Mutating an antibody Fv against a Priestia DUF5776 domain-containing protein

The target is a DUF5776 domain-containing protein from Priestia, with this sequence: MGTVKVLVDDLLYYNKKDWNAKVGKAKKDNVLTVVSKIKVKSAYIYELISGMYITAATKFLKFTSK

The starting Fv, with its heavy chain (HC) and light chain (LC) each numbered sequentially, was: VH: QVQLVQSGAEVKKPGASVKVSCKASGYTSTEQLMHWVRQAPGQRLEWMGWIEVQIGVPRYSQKFQDRVTITRDTSTTTAYMELSSLRSEDTAVYYCALYQVSETRAFISIWGQGTMVTVSS VL: DIVMTQSPDSLAVSLGERATINCKSSQSLYRSSYNSNFLAWYQQKPGQPPNLLIYWASTRASGVPDRFSGSGSGTDFTLTISSLQAEDVAVYYCHQFYSGTSTFGGGTKVEIK

Predicted structure:
Amino acid sequence: MGTVKVLVDDLLYYNKKDWNAKVGKAKKDNVLTVVSKIKVKSAYIYELISGMYITAATKFLKFTSK
Amino acid sequence: QVQLVQSGAEVKKPGASVKVSCKASGYTSTEQLMHWVRQAPGQRLEWMGWIEVQIGVPRYSQKFQDRVTITRDTSTTTAYMELSSLRSEDTAVYYCALYQVSETRAFISIWGQGTMVTVSS
Amino acid sequence: DIVMTQSPDSLAVSLGERATINCKSSQSLYRSSYNSNFLAWYQQKPGQPPNLLIYWASTRASGVPDRFSGSGSGTDFTLTISSLQAEDVAVYYCHQFYSGTSTFGGGTKVEIK
């Protein structure tokens, strides 16, 4: 599927498909493994191999397909 | 090749807590999950939880979530598992194990040597 | 949580003969995004930590002899040792990591008959 590289200093990391479910922050240059891209209302999120979620907004992330 | 070195054996009384450490030779910026798995004598492997080592977010098995706390220190590349309210059934070898994801691997492939924890009255 | 069920619990096999171990998950471990199953097999000898044998259900880990093979998809998986050797006496575990949690099967003890 692919990976994302975090472009910002504090990217919110969620344990559910819900913006209120933040559990931590990823740092700039962290590389996370994506297993799917999901549409939630008007935005997209990435599901990570850890079962966690992040925004799919490209201003925050650089996606690299594999 | 990453290596995981765990703290030494411990003997505890029921009701006490134990904190086992797991020092890694290093962490990477790529997502890494440090798992904790235990095995009572003659019994099956039992997953307790993991911590994502860069972000510091843990996830716990339902069985242990009320008694286990998993943490890490990025400056020493050391993960910790603390189990509270110990009972004799908690007598086991406790392993840390590194889960890495790559194009060719997505499974636990590196294990610590194990830490024997004995709970006796 | 995904339940992993192994059979048999123990297995006695003559040297040079085939050993077959089965593993069933309570839900599918297949992800189309990877075209793969999130299932691994481990070998554990007494007094040692487990060693990875097979990942992605059928891919041998580095250094694992080709007499070990994994097969299956979805919920049903098999580990086969095509010609049992003395050093293969161990307990074998299947393992899933599909959706952020981890579960091991109950283990299968393989012995020489």

All structures here were predicted, and each binding outcome was computed from the modelled interface rather than measured.

The first variant, HC V101M, was predicted to leave binding about the same as the starting design, which remained the reference. HC Val101 in CDR-H3 had rested against target Thr33 and Ile49, whereas the longer methionine only grazed them. HC Arg59 picked up a contact with target Met52, which may have offset the looser fit.

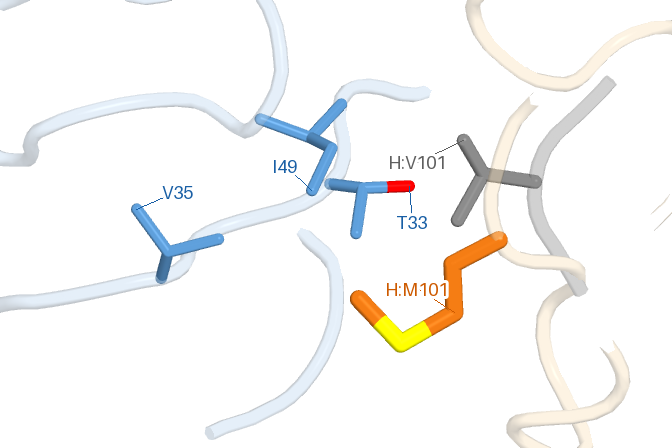
HC V101M near target Thr33, Val35 and Ile49, with the old side chain gray, the new one orange and target residues blue. Only one of the repeated predictions is pictured each time, with dashes for its possible hydrogen bonds; the discussion ignores those that don't recur across predictions.

LC S33D, in CDR-L1, was predicted to improve binding. The serine had touched target Met1 and hydrogen-bonded to the backbone of target Val35. Aspartate gave up that bond but lay against target Met1 and Ser36, bonded to the backbone of target Lys37, and made a main-chain hydrogen bond with target Met1. Nearby, LC Arg31 gained a bond to target Ser36, while LC Tyr34 lost one to the target Val34 backbone. A short carboxylate is a good acceptor for backbone NH groups, so it probably anchored the loop better. This variant became the reference.

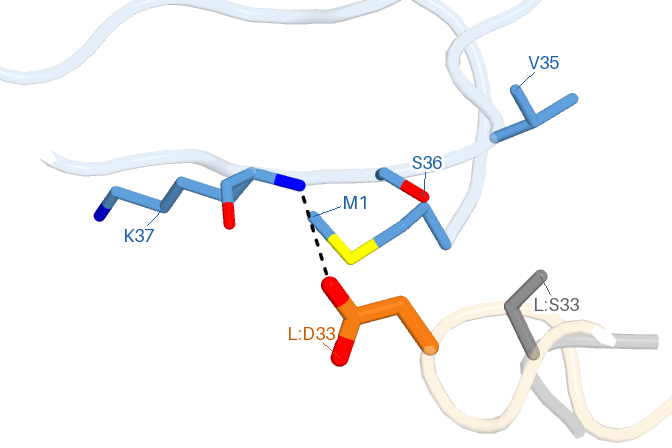
LC S33D with target Met1, Val35, Ser36 and Lys37.

With HC E31R, predicted binding was severely impaired. This CDR-H1 glutamate had paired its main chain with target Val31, leaned on target Leu32, and hydrogen-bonded to target Ser50 and the target Thr33 backbone. Arginine still touched target Val31 and Leu32 and bonded to target Thr33, but lost the Ser50 bond and the main-chain pairing. HC Ser29 also lost its pairing with target Val31, and HC Ile55 left target Gly24 and Lys25. A new bond from HC Gln54 to target Asn30 did not compensate. The larger, oppositely charged side chain likely pried the loop off the target strand.

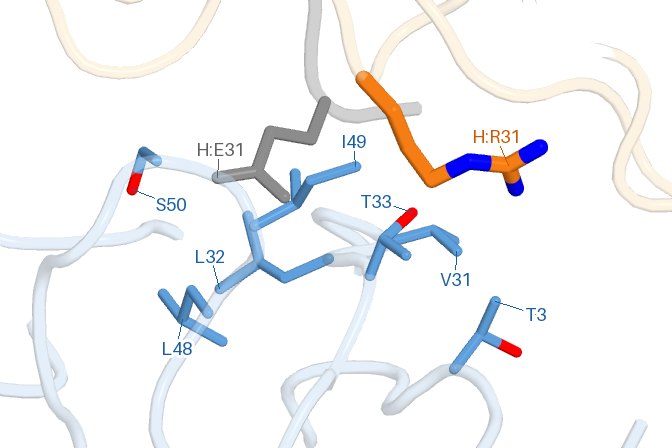
HC E31R with target Val31, Leu32, Thr33 and Ser50 among the surrounding residues.

HC T30N/V57I was predicted to impair binding. Asparagine in CDR-H1 only brushed target Val31, as threonine had. In CDR-H2, isoleucine kept the valine's contact with target Val23 but lost target Tyr13, while LC Phe97 gained a contact with target Ile49. The bulkier isoleucine may have fitted poorly, though the two mutations could not be separated.

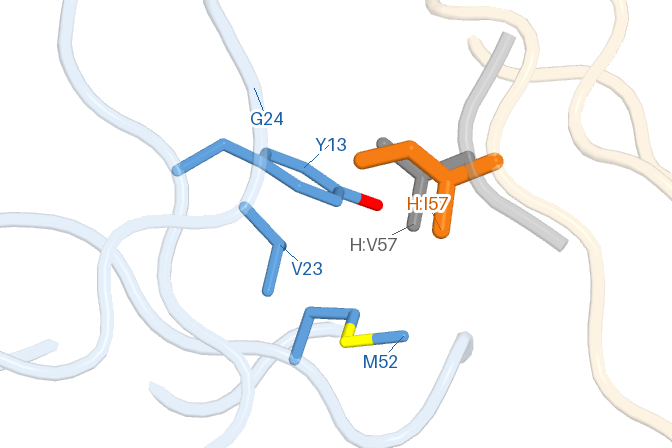
HC V57I with target Tyr13, Val23, Gly24 and Met52.

Pairing HC E52I with LC R31K improved predicted binding. HC Glu52 in CDR-H2 had hardly reached target Tyr13, but isoleucine nestled against target Tyr13, Ser50 and Met52, a largely nonpolar patch that should suit it better than a charge. LC Lys31 retained the arginine's contact with target Val35 and its salt bridge to target Glu47, dropping the bond to target Ser36. HC Glu31 traded its bonds to target Thr33 and Ser50 for one to target Tyr13, LC Tyr34 reached target Thr33, and HC Ile55 left target Gly24. The new hydrophobic packing is a plausible explanation, but neither mutation was tested alone. Both were carried into the new reference.

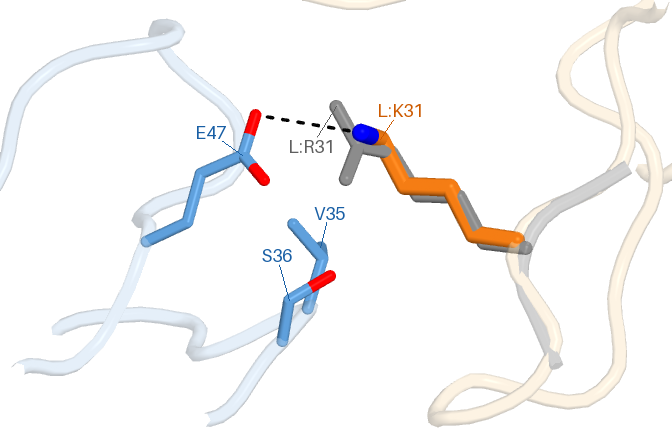
LC R31K with target Val35, Ser36 and Glu47.

HC T30K made no appreciable difference to predicted binding. Lysine lay along target Val31, which threonine had only skimmed, and nothing else shifted. Contact from such a flexible side chain was apparently worth little, and the reference stood.

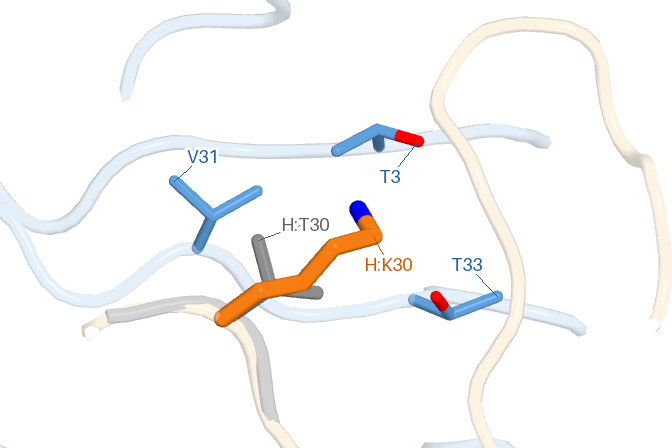
HC T30K with target Thr3, Val31 and Thr33.

LC G100L, in CDR-L3, impaired binding in the prediction. The glycine had sat at the fringe of target Ile49, Ser50 and Gly51, and leucine pressed against target Gly51. HC Glu31 regained its bond to target Ser50, and HC Ile55 its contact with target Gly24. These gains do not explain the result; perhaps the loop needed glycine's small size or backbone freedom.

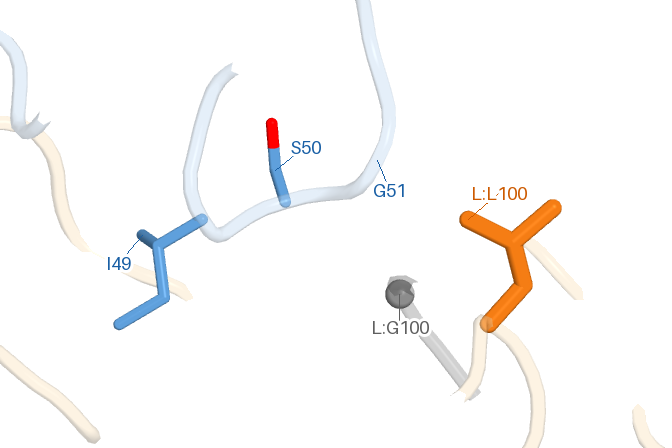
LC G100L with target Ile49, Ser50 and Gly51.

The double mutation HC V57L/LC Y34L was expected to impair binding. HC Leu57 kept target Val23 and reached target Met52, but HC Ile52 lost that same methionine, suggesting competition for one surface. LC Leu34 preserved the tyrosine's contacts with target Met1 and Val35 but not Thr33, and LC Asp33 added a bond to target Ser36. Either substitution could have been responsible.

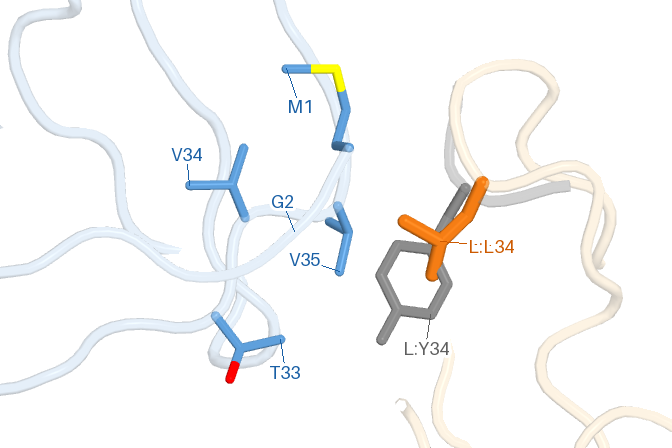
LC Y34L with target Met1, Thr33, Val34 and Val35.

LC K31Y/Y34R was predicted to impair binding drastically. Neither new residue held a stable contact with the target. That removed the salt bridge from LC Lys31 to target Glu47, its contact with target Val35, and the packing of LC Tyr34 across target Met1, Thr33 and Val35. The binding pose moved, with HC Ile52, Ile55 and Val101 losing target Met52, Lys25 and Thr33, respectively. Tyrosine cannot replace a positive charge, and arginine may suit a mostly nonpolar surface poorly, so together they probably released the grip of CDR-L1.

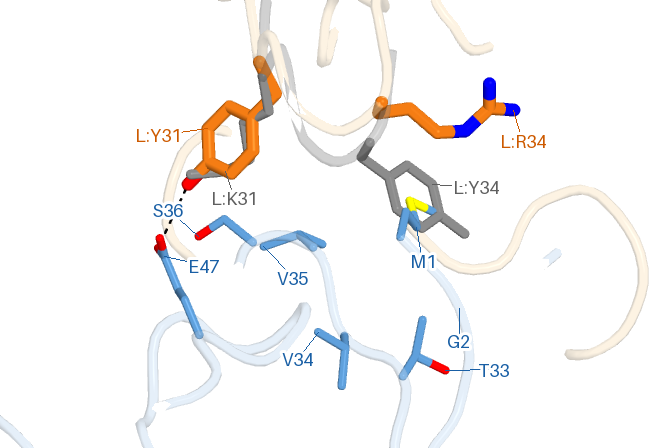
LC K31Y/Y34R with target Met1, Thr33, Val35 and Glu47 among the nearby residues.

For HC T30H, the prediction was improved binding. Histidine settled against target Val31, where threonine had made only glancing contact, and the adjacent HC Glu31 recovered its bond to target Ser50. Lysine had also reached target Val31 without benefit, so contact alone was not enough. The more rigid ring may have covered the valine better or helped position its neighbor. This mutation joined the reference.

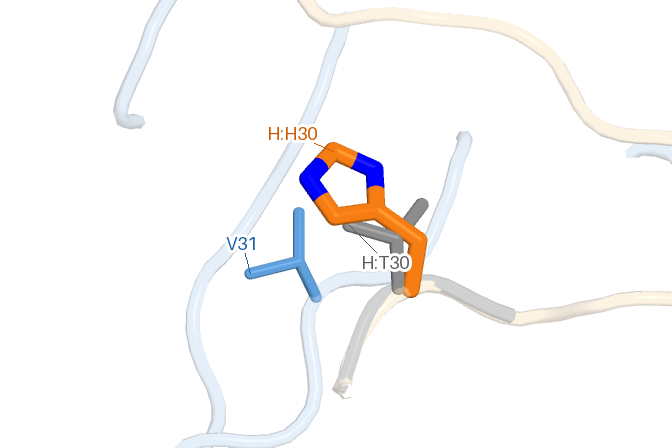
HC T30H with target Val31.

HC I108L/LC S99A impaired predicted binding. HC position 108 in CDR-H3 had no lasting target contact with either side chain, and LC position 99 in CDR-L3 stayed at the margin of target Glu47 and Gly51. Elsewhere, HC Tyr99 reached target Ile49 and LC Tyr34 engaged target Lys66. However, HC Glu31 lost target Ser50, HC Ile52 lost target Met52, and HC Glu103 lost a backbone hydrogen bond it had by then formed with target Ser65. The effect was presumably indirect, through loop shape.

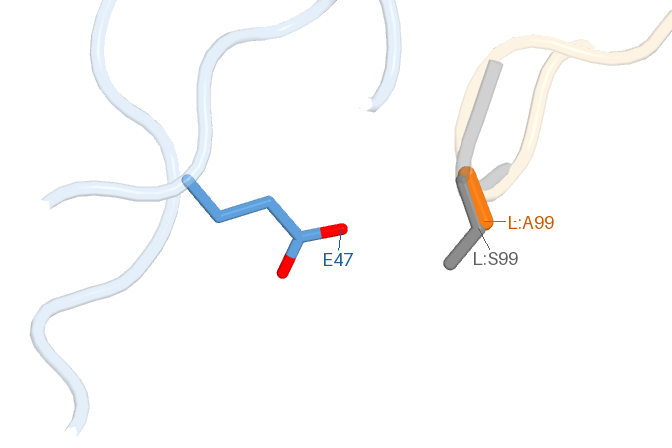
LC S99A with target Glu47.

LC Y34M/S36K, both in CDR-L1, was also predicted to impair binding. Methionine kept target Val35 but gave up the tyrosine's contacts with target Met1 and Thr33. LC Lys36, like the serine before it, did not steadily touch the target. HC His30 gained a bond to target Thr33, evidently too little to make up the difference.

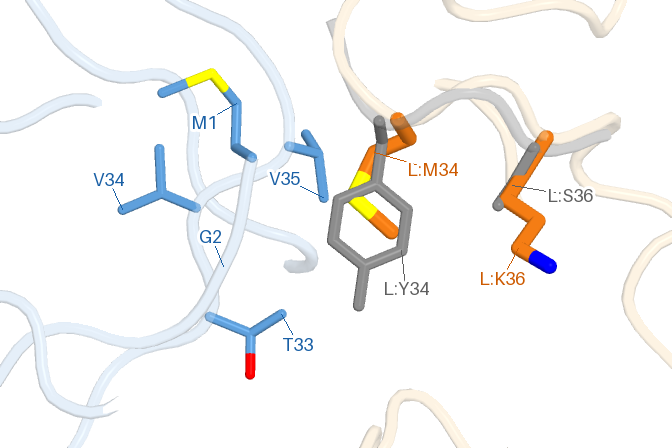
LC Y34M/S36K with target Met1, Thr33, Val34 and Val35.

LC Y34M alone left predicted binding essentially unchanged, and was not kept. This time methionine held both target Met1 and Val35, losing only Thr33. HC His30 and the HC Val101 backbone gained bonds to target Thr33, and LC Asp33 gained one to target Ser36. Meanwhile, HC Glu103 lost its bond to target Ser65, and HC Arg105 and LC Asp33 lost theirs to the target Met1 backbone. The comparison implicates LC S36K in the previous decline, at least alongside methionine, even though that lysine made no stable contact.

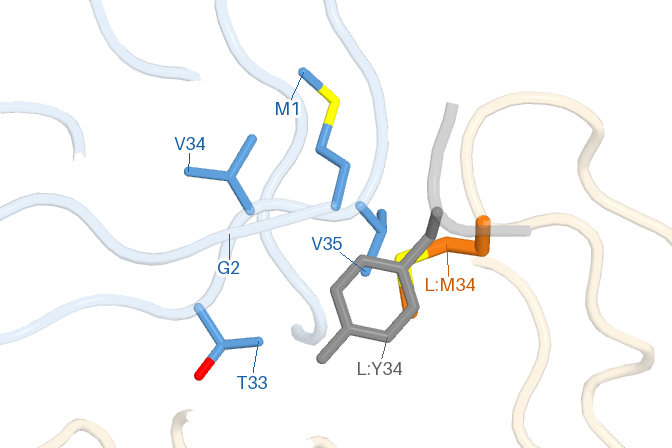
LC Y34M with target Met1, Thr33, Val34 and Val35.

Predicted binding was impaired by HC V101E. Glutamate scarcely met target Thr33 and Ile49, against which valine had fitted. The CDR-H3 bonds from HC Glu103 to target Ser65 and from HC Arg105 to target Met1 disappeared, while LC Tyr34 added a contact with target Val34. Methionine had been similarly loose here at no cost in the starting design, so the likelier problem was a charge beside the nonpolar target Ile49.

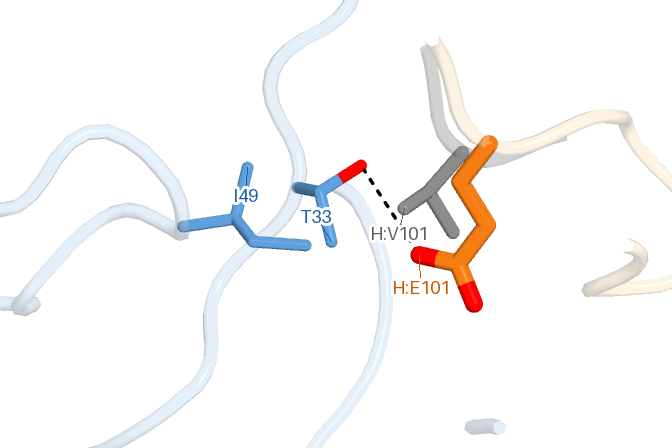
HC V101E with target Thr33 and Ile49.

HC W50L, in CDR-H2, was roughly neutral for predicted binding, and the reference kept its tryptophan. The large ring had touched target Ser50, whereas leucine made no consistent contact. HC Arg105 moved from its bond with target Met1 to a contact with target Lys66, and HC Glu103 lost its bond to target Ser65. The tryptophan's contact apparently contributed little.

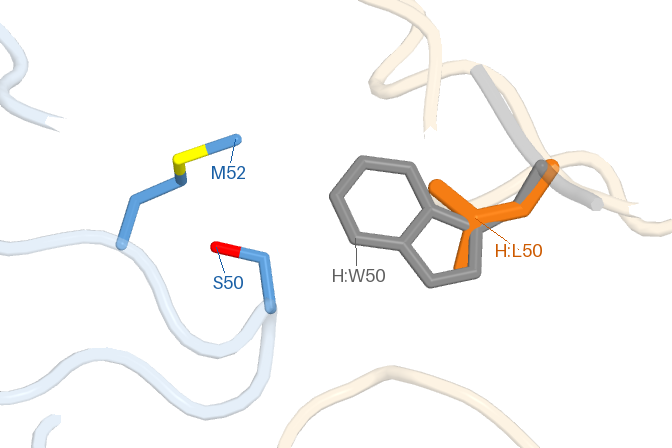
HC W50L with target Ser50 and Met52.

LC Y34E/S99N neither improved nor impaired predicted binding appreciably, and was not adopted. Glutamate replaced the tyrosine's packing across target Met1, Thr33 and Val35 with a hydrogen bond to the Met1 backbone. LC Asn99 remained peripheral, near target Glu47, Ser50 and Gly51. HC His30 and Val101 bonded to target Thr33 and HC Arg105 reached target Lys66, while HC Ile52, Glu103 and Arg105 lost target Met52, Ser65 and Met1, respectively. Polar gains may have balanced the lost packing, suggesting that LC position 34 did not strictly need an aromatic ring.

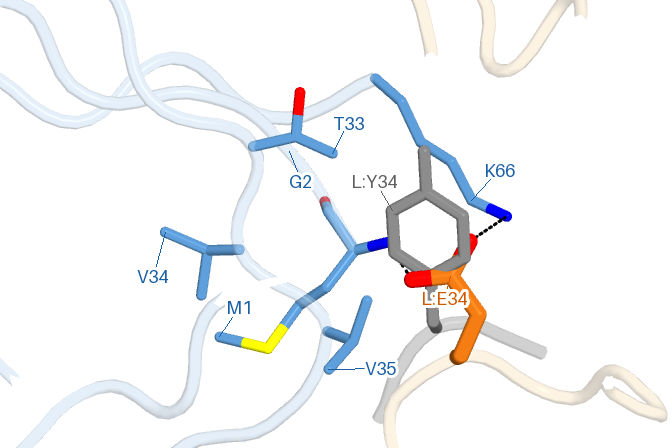
LC Y34E with target Met1, Thr33, Val35 and Lys66.

HC I55T, in CDR-H2, was predicted to impair binding. Isoleucine had spanned target Tyr13 and Lys25, but the smaller, more polar threonine touched only Tyr13. HC Ile52 also came away from target Ser50 and Met52, so the two isoleucines probably worked together as one hydrophobic cluster.

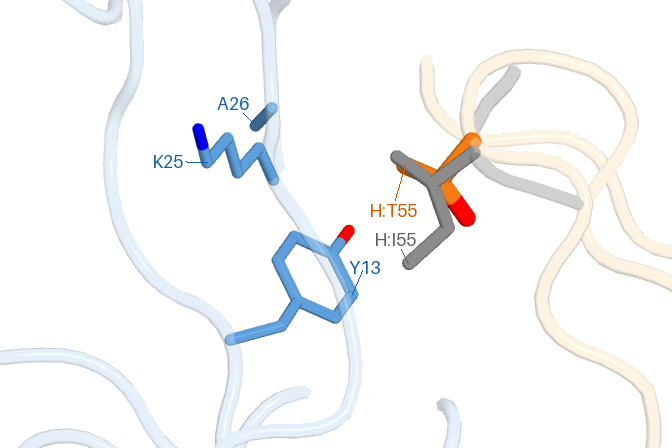
HC I55T with target Tyr13, Lys25 and Ala26.

The best design overall carried HC T30H/E52I and LC R31K/S33D. It had a confidently modelled interface and was predicted to bind far better than the starting Fv. Its sequence was: VH: QVQLVQSGAEVKKPGASVKVSCKASGYTSHEQLMHWVRQAPGQRLEWMGWIIVQIGVPRYSQKFQDRVTITRDTSTTTAYMELSSLRSEDTAVYYCALYQVSETRAFISIWGQGTMVTVSS VL: DIVMTQSPDSLAVSLGERATINCKSSQSLYKSDYNSNFLAWYQQKPGQPPNLLIYWASTRASGVPDRFSGSGSGTDFTLTISSLQAEDVAVYYCHQFYSGTSTFGGGTKVEIK

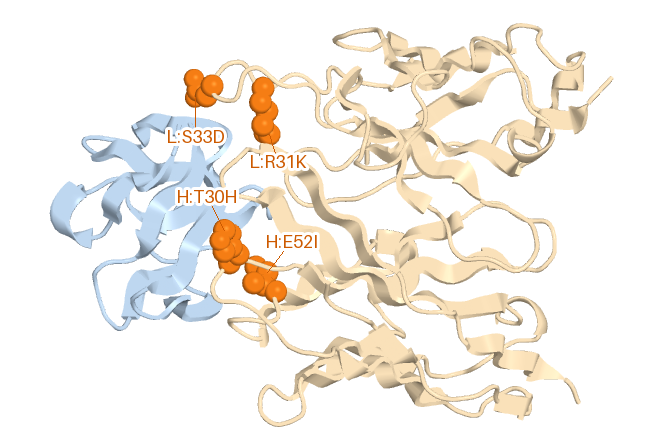
The final complex, with the target pale blue, the Fv pale orange and side chains that differ from the start as orange spheres.

On the heavy chain, the predictions favor main-chain pairing of HC Ser29 and Glu31 with target Val31, with the glutamate also bonding to target Tyr13 and Ser50, and histidine at HC 30 covering target Val31. They favor isoleucines at HC 52 and 55 over the target patch of Tyr13, Lys25, Ser50 and Met52, and an uncharged, nonpolar residue at HC 101 beside target Thr33 and Ile49. On the light chain, they favor a positive residue at LC 31 facing target Glu47, and aspartate at LC 33 bonding to the target backbone. HC 50 and LC 34 appeared more forgiving.

The predictions argue against arginine at HC 31, glutamate at HC 101, threonine at HC 55, leucine at LC 100, and losing the contacts of LC 31 and 34 together. Larger residues at HC 57 and lysine at LC 36 also look unfavorable, though that evidence came from paired mutations.